# Reading a nanobody interface on HigB

HigB is a bacterial endoribonuclease, the toxin of a toxin–antitoxin pair. The site combines a helical surface, neighbouring loops and a stretch of strand.

Target sequence: MPRIKIILDVIEVAQTLEELDIIGFGFHALTGDKAGRYAITVLRNWRITFGWCNAEAIDIDLEDYHGK

Starting nanobody: QVQLVESGGGLVQAGDSLRLSCAASGRTSGTPIAGWFRQALGKEREFVAVILLIFGLAYYTDSVKGRFTISRDNAKNTVYLQMNSLKPEDTAVYYCARGTLGEDDDYRNPGVYEYWGQGTQVTVSS

This is the structural model for those sequences.
Amino acid sequence: MPRIKIILDVIEVAQTLEELDIIGFGFHALTGDKAGRYAITVLRNWRITFGWCNAEAIDIDLEDYHGK
Amino acid sequence: QVQLVESGGGLVQAGDSLRLSCAASGRTSGTPIAGWFRQALGKEREFVAVILLIFGLAYYTDSVKGRFTISRDNAKNTVYLQMNSLKPEDTAVYYCARGTLGEDDDYRNPGVYEYWGQGTQVTVSS
Repeated sequence: MPRIKIILDVIEVAQTLEELDIIGFGFHALTGDKAGRYAITVLRNWRITFGWCNAEAIDIDLEDYHGK
Repeated sequence: QVQLVESGGGLVQAGDSLRLSCAASGRTSGTPIAGWFRQALGKEREFVAVILLIFGLAYYTDSVKGRFTISRDNAKNTVYLQMNSLKPEDTAVYYCARGTLGEDDDYRNPGVYEYWGQGTQVTVSS
């Protein structure tokens, strides 16, 4: 899945959250019990989620968010 | 509207190098990726390379890895393809393109690119 590799590479090289707001990525902050985490859309129901600390992504995960 | 103009093509011998340029004009802020495709006579247009313009991250088709390098100069709105160790099989019209990567998009698919240049011929003799 080339899109997953691109997203992971981008997350690795970005130094600010603002750099992740790329047209087409669907970058956004999560809310509620996931506040402090962020998401980038992979597929219709799948996203990569991660935390952000000291200019670095942490706790990177791939989620099916259509199922909640 | 974005307009793309390729240059740098020509006739060279196997083993030679060429550098293609793709100058963009117009409003480019809506196209975060730029790519190179090529079309040999009687064949379909095929993916060569893509670059994410903000980061300079690059990805290539397998047959050109280690020989071709895509790069960019954002101040000049220009994308380059450095082609080293050229082979007769690299003979084609080379097209630059710009587009986006939305949900489900694949950068190897020409359909994700909204803007295209007119192409520049590269011919590699043995």

Numbering is sequential along each chain, not an antibody scheme. All structures and binding changes here come from computation, not the lab. Every substitution is in the binder, and each mutant is compared with the baseline, the best design so far.

## CDR2 and CDR3 at the helical face

The Y59L/Y107R mutant is predicted to bind much less strongly. In the baseline, Y59 in CDR2 rests on target K5 and I6 and hydrogen-bonds to D9, while Y107 in CDR3 covers target P2 and I6. Leucine cannot make that bond, and arginine puts charge beside nonpolar groups. The mutant has no reliable modelled position, so these explanations remain inferences.

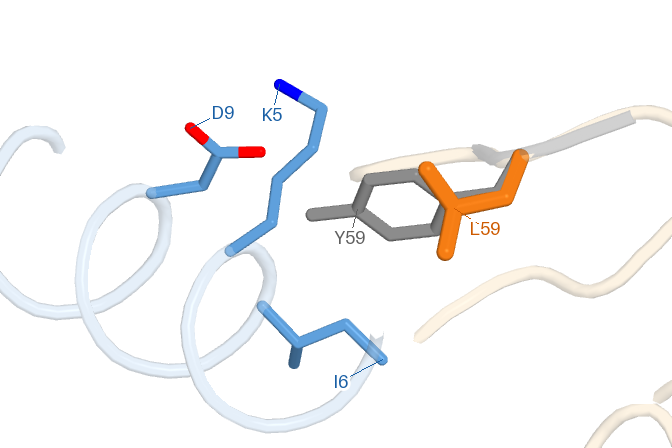
Y59L, overlaid on the baseline pose, by target K5, I6 and D9, with the old side chain gray, the new orange and target residues blue. Throughout, dashed lines are the polar contacts of just the one model drawn; some don't hold up in repeat predictions, and the text doesn't count them.

With S29D and R108W, predicted binding holds steady. Position 29 in CDR1 only grazes target I23 either way. In CDR3, tryptophan lies against target P2, which arginine merely brushed. Binder T100 gains contact with target I23, but binder D104 loses target V42 and L43, so gains and losses may cancel. The baseline stays.

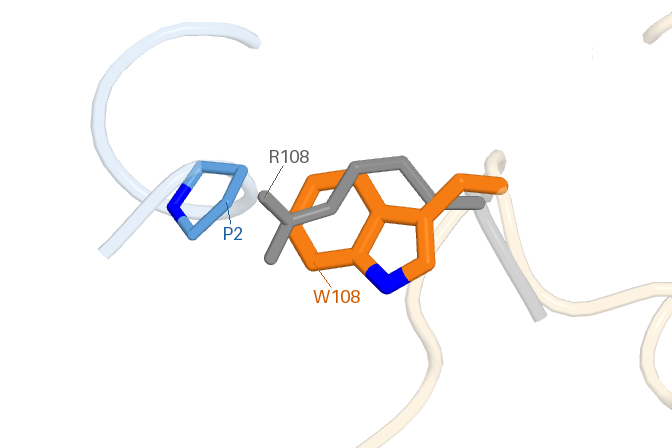
R108W beside target P2.

Versus the baseline, Y59H/Y107L is predicted to bind far worse. No dependable complex emerges. Histidine may fall short of target D9, and leucine offers target P2 and I6 less surface than tyrosine.

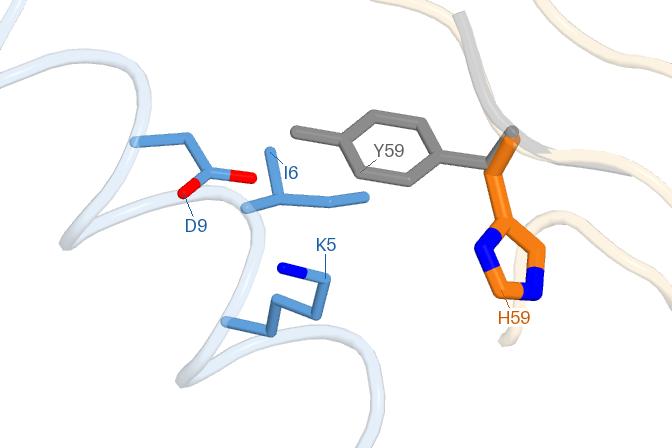
Y59H, overlaid on the baseline pose, by target K5, I6 and D9.

The expected affinity of P32K/Y107D comes out far behind, with no trustworthy placement. P32 in CDR1 normally leans on target I22. Both substitutions bring charge to hydrophobic contacts, where shedding water is likely to be costly.

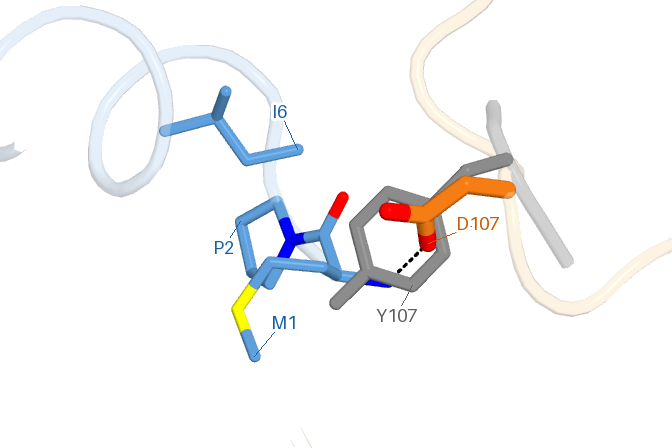
Y107D near target M1, P2 and I6.

L57Y/L101A is expected to bind much less tightly, and its computed position is uncertain. L57 in CDR2 fits against target D9, V10 and V13, where tyrosine could be too bulky. L101 in CDR3 touches target I6 and hydrogen-bonds to R3 through its backbone. Alanine could keep that bond but would offer I6 little.

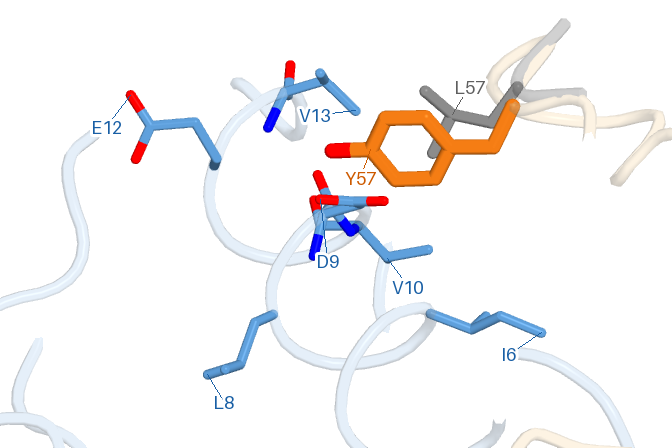
L57Y, overlaid on the baseline pose, among target I6, L8, D9, V10, E12 and V13.

Together, Y59K and G102E make the nanobody bind far worse in the model. Lysine might pair with target D9, and glutamate with target R3, which the backbone of G102 in CDR3 hydrogen-bonds. Yet no credible complex forms, so complementary charges alone appear insufficient.

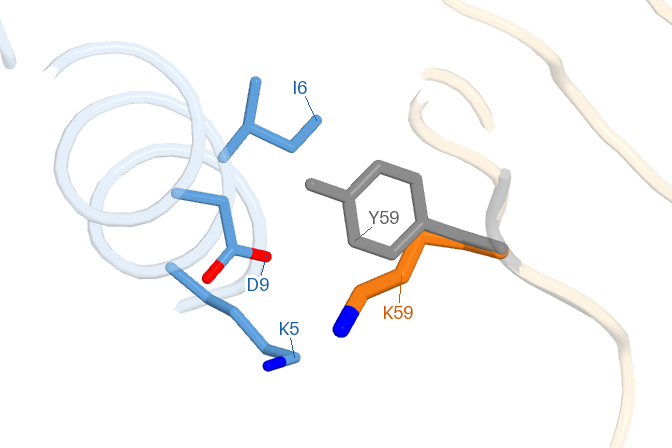
Y59K, overlaid on the baseline pose, by target K5, I6 and D9.

## Around the target's I6, I22 and I23

The P32D mutant is predicted to bind less strongly. Aspartate gives up proline's contact with target I22 and only skims I23. Binder L52 loses target I6, binder E103 loses target L43, and a backbone bond to target R3 passes from L101 to E103. Charge beside the isoleucines seems to unsettle the wider interface.

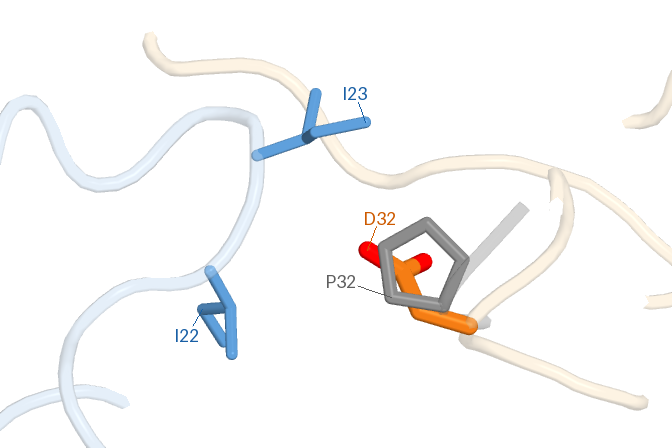
P32D beside target I22 and I23.

For L52F with G102L, predicted binding worsens sharply, and the docking is unreliable. L52 in CDR2 sits against target I6, where a phenyl ring may not fit. Leucine at 102 could also disturb the backbone facing target R3.

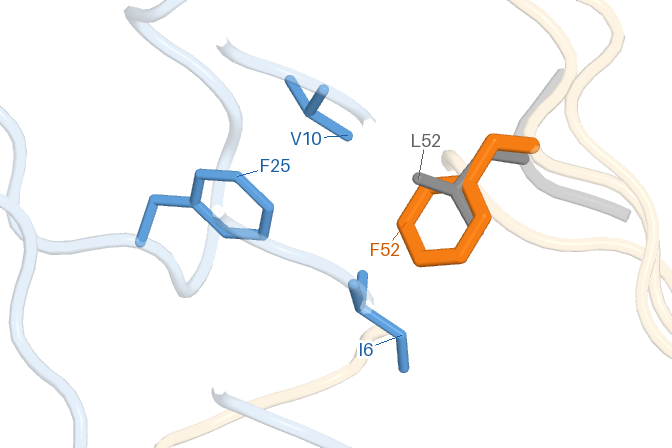
L52F near target I6, V10 and F25.

Against the baseline, L52P/L57R/Y59F is expected to bind far worse, without a convincing pose. Proline may distort CDR2, arginine brings charge to target V10 and V13, and phenylalanine lacks the hydroxyl for target D9. Any of these could be responsible.

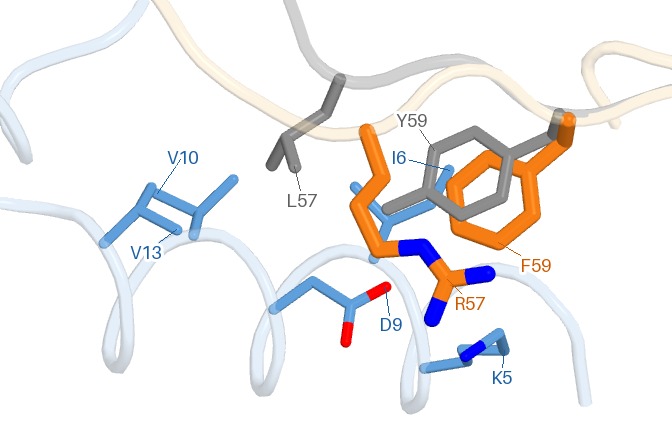
L57R and Y59F, overlaid on the baseline pose, along target K5, I6, D9, V10 and V13.

The predicted affinity of P32V/I54Y comes out ahead. Valine touches both target I22 and I23, where proline reached only I22. In CDR2, I54 had just brushed target I22, whereas tyrosine lies against target E19 and hydrogen-bonds to it. Both changes plausibly help, though neither is tested alone. The pair enters the baseline.

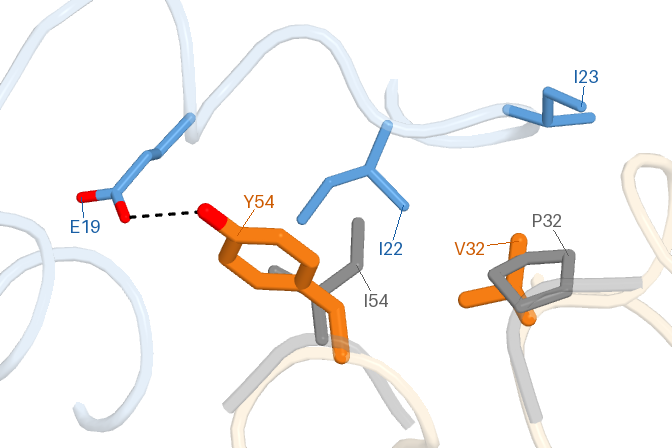
P32V and I54Y with target E19, I22 and I23.

Taken alone, T100V is expected to bind more tightly. This CDR3 position contacts target I23 before and after. Valine has nearly threonine's shape, with a methyl replacing the hydroxyl, which probably suits a hydrophobic neighbour better. V100 is carried forward.

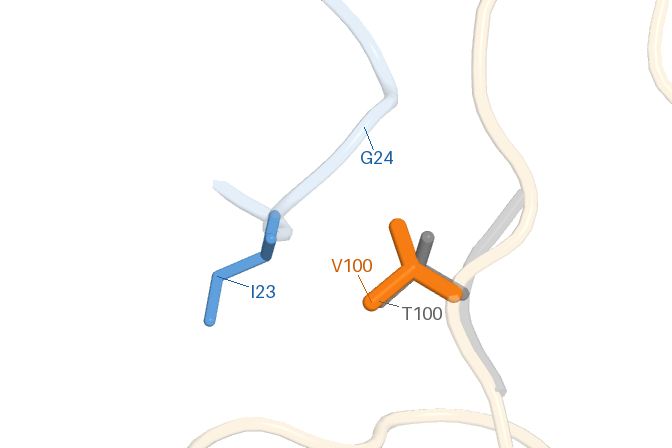
T100V beside target I23 and G24.

L52H and G102K together make modelled binding much worse. Histidine still touches target I6, and the backbone at 102 still bonds to target R3. The losses lie elsewhere: binder Y54 and E103 give up their hydrogen bonds to target E19 and R44, and binder Y107 leaves target I6. A polar ring by I6, or positive charge near R3, may shift the fit.

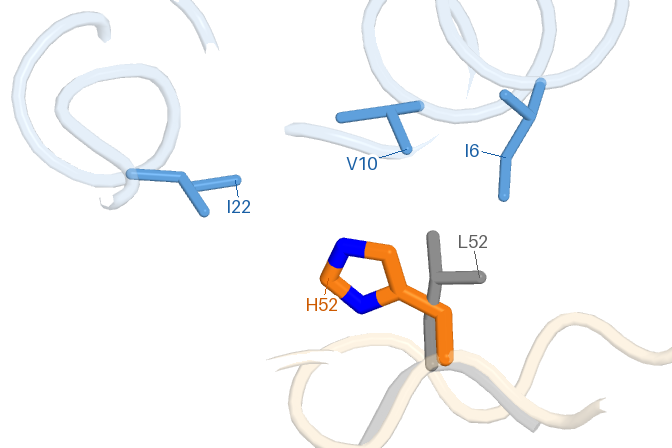
L52H near target I6, V10 and I22.

The G30T/L52V/D105E mutant is predicted to bind more strongly. Valine keeps leucine's contact with target I6. Position 30 in CDR1 still only grazes target I23, as position 105 in CDR3 does target R3, and binder F55 loses target I22. These contacts do not explain the gain. All three substitutions join the baseline.

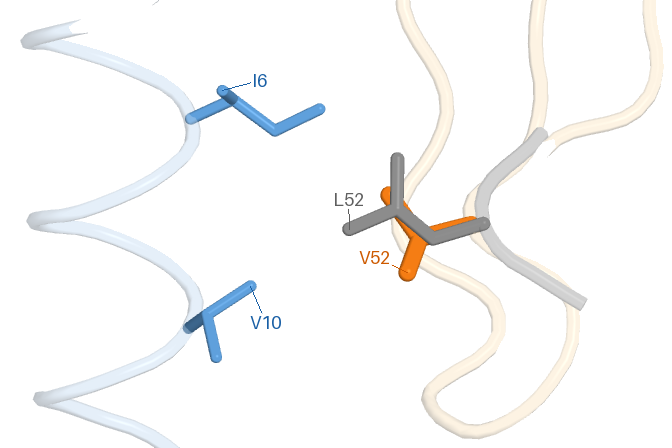
L52V beside target I6 and V10.

## The target's loops and strand

With Y54I, V100P and L101R, predicted binding falls steeply, and the nanobody cannot be placed with confidence. Isoleucine cannot hydrogen-bond to target E19, proline constrains CDR3 beside target I23, and arginine replaces a hydrophobic partner of target I6 with a charge near R3. Their effects cannot be separated.

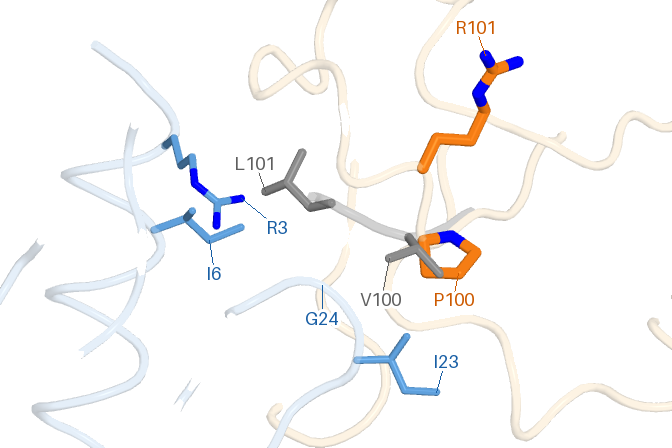
V100P and L101R, overlaid on the baseline pose, by target R3, I6, I23 and G24.

Versus the baseline, V32L is predicted to bind far worse. Leucine keeps target I22 but trades I23 for F25. Both side chains are hydrophobic, so shape is the likely cause: the longer leucine seems to fit less well than compact valine.

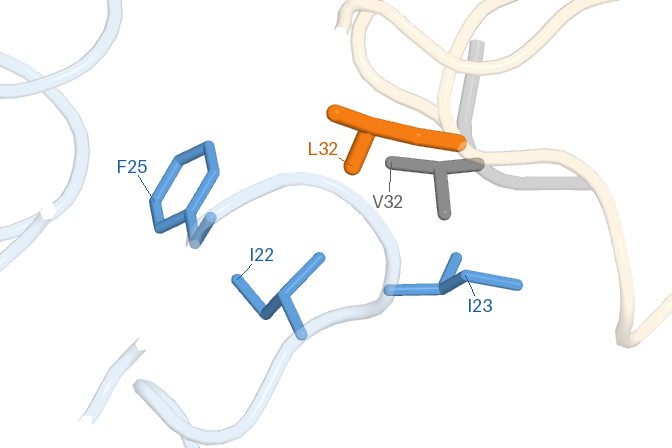
V32L among target I22, I23 and F25.

The computed affinity of L57K/L101F/E103N comes out far behind, with no well-defined binding position. Lysine brings charge to target V10 and V13, and phenylalanine may crowd target I6. In CDR3, E103 lies along target T41 and L43 and hydrogen-bonds to the R44 backbone, a reach that the shorter asparagine may lack.

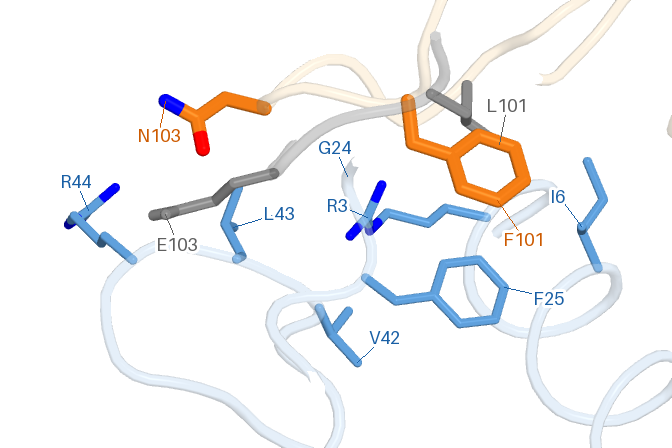
L101F and E103N near target R3, I6, G24, F25, V42, L43 and R44.

G102N/D104S is expected to bind about as tightly as the baseline. Position 102 keeps its backbone bond to target R3, and 104 keeps its backbone pairing with target V42, although serine drops the contact with L43. Main-chain bonds can survive side-chain changes, which may explain the tolerance. The baseline stays.

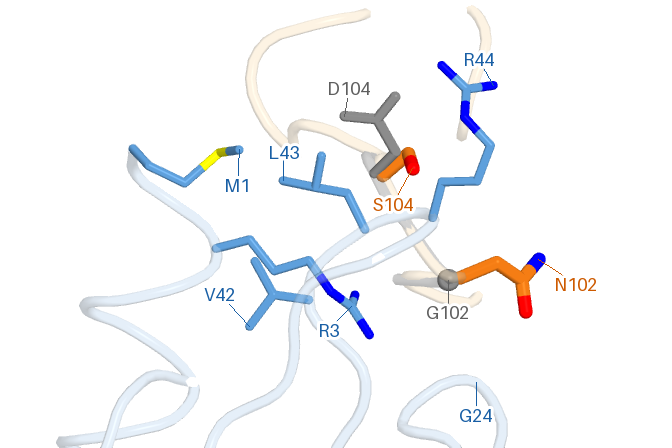
G102N and D104S near target M1, R3, G24, V42, L43 and R44.

## The whole interface

The best design carries G30T, P32V, L52V, I54Y, T100V and D105E. It has a confidently modelled interface and is predicted to bind far better than the starting nanobody.

Final sequence: QVQLVESGGGLVQAGDSLRLSCAASGRTSTTVIAGWFRQALGKEREFVAVIVLYFGLAYYTDSVKGRFTISRDNAKNTVYLQMNSLKPEDTAVYYCARGVLGEDEDYRNPGVYEYWGQGTQVTVSS

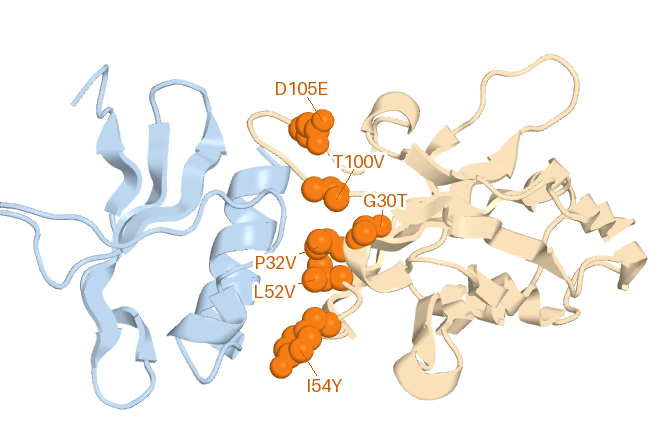
The final complex, with the target pale blue, the binder pale orange and side chains that differ from the start as orange spheres.

The predictions favor compact hydrophobic side chains facing the target's isoleucines: valine at binder positions 32 and 100 for I22 and I23, and valine or leucine at 52 for I6. They disfavor aspartate or leucine at 32.

Along the helical face, they favor keeping binder F55 and L57 over target V10 and V13, and binder L101 and Y107 against target I6. Tyrosines at 54 and 59 supply both surface and hydrogen bonds, to target E19 and D9. Evidence for these positions comes from contacts and combined substitutions, so their individual importance is uncertain.

In CDR3, the predictions favor preserving the backbone bonds to target R3 and V42, and the reach of E103 to target R44. Positions 102 and 104 accept asparagine and serine together, while mutants with glutamate, leucine or lysine at 102 fare poorly, always alongside another change. Above all, the predictions argue against charge or extra bulk where the binder meets the target's hydrophobic side chains.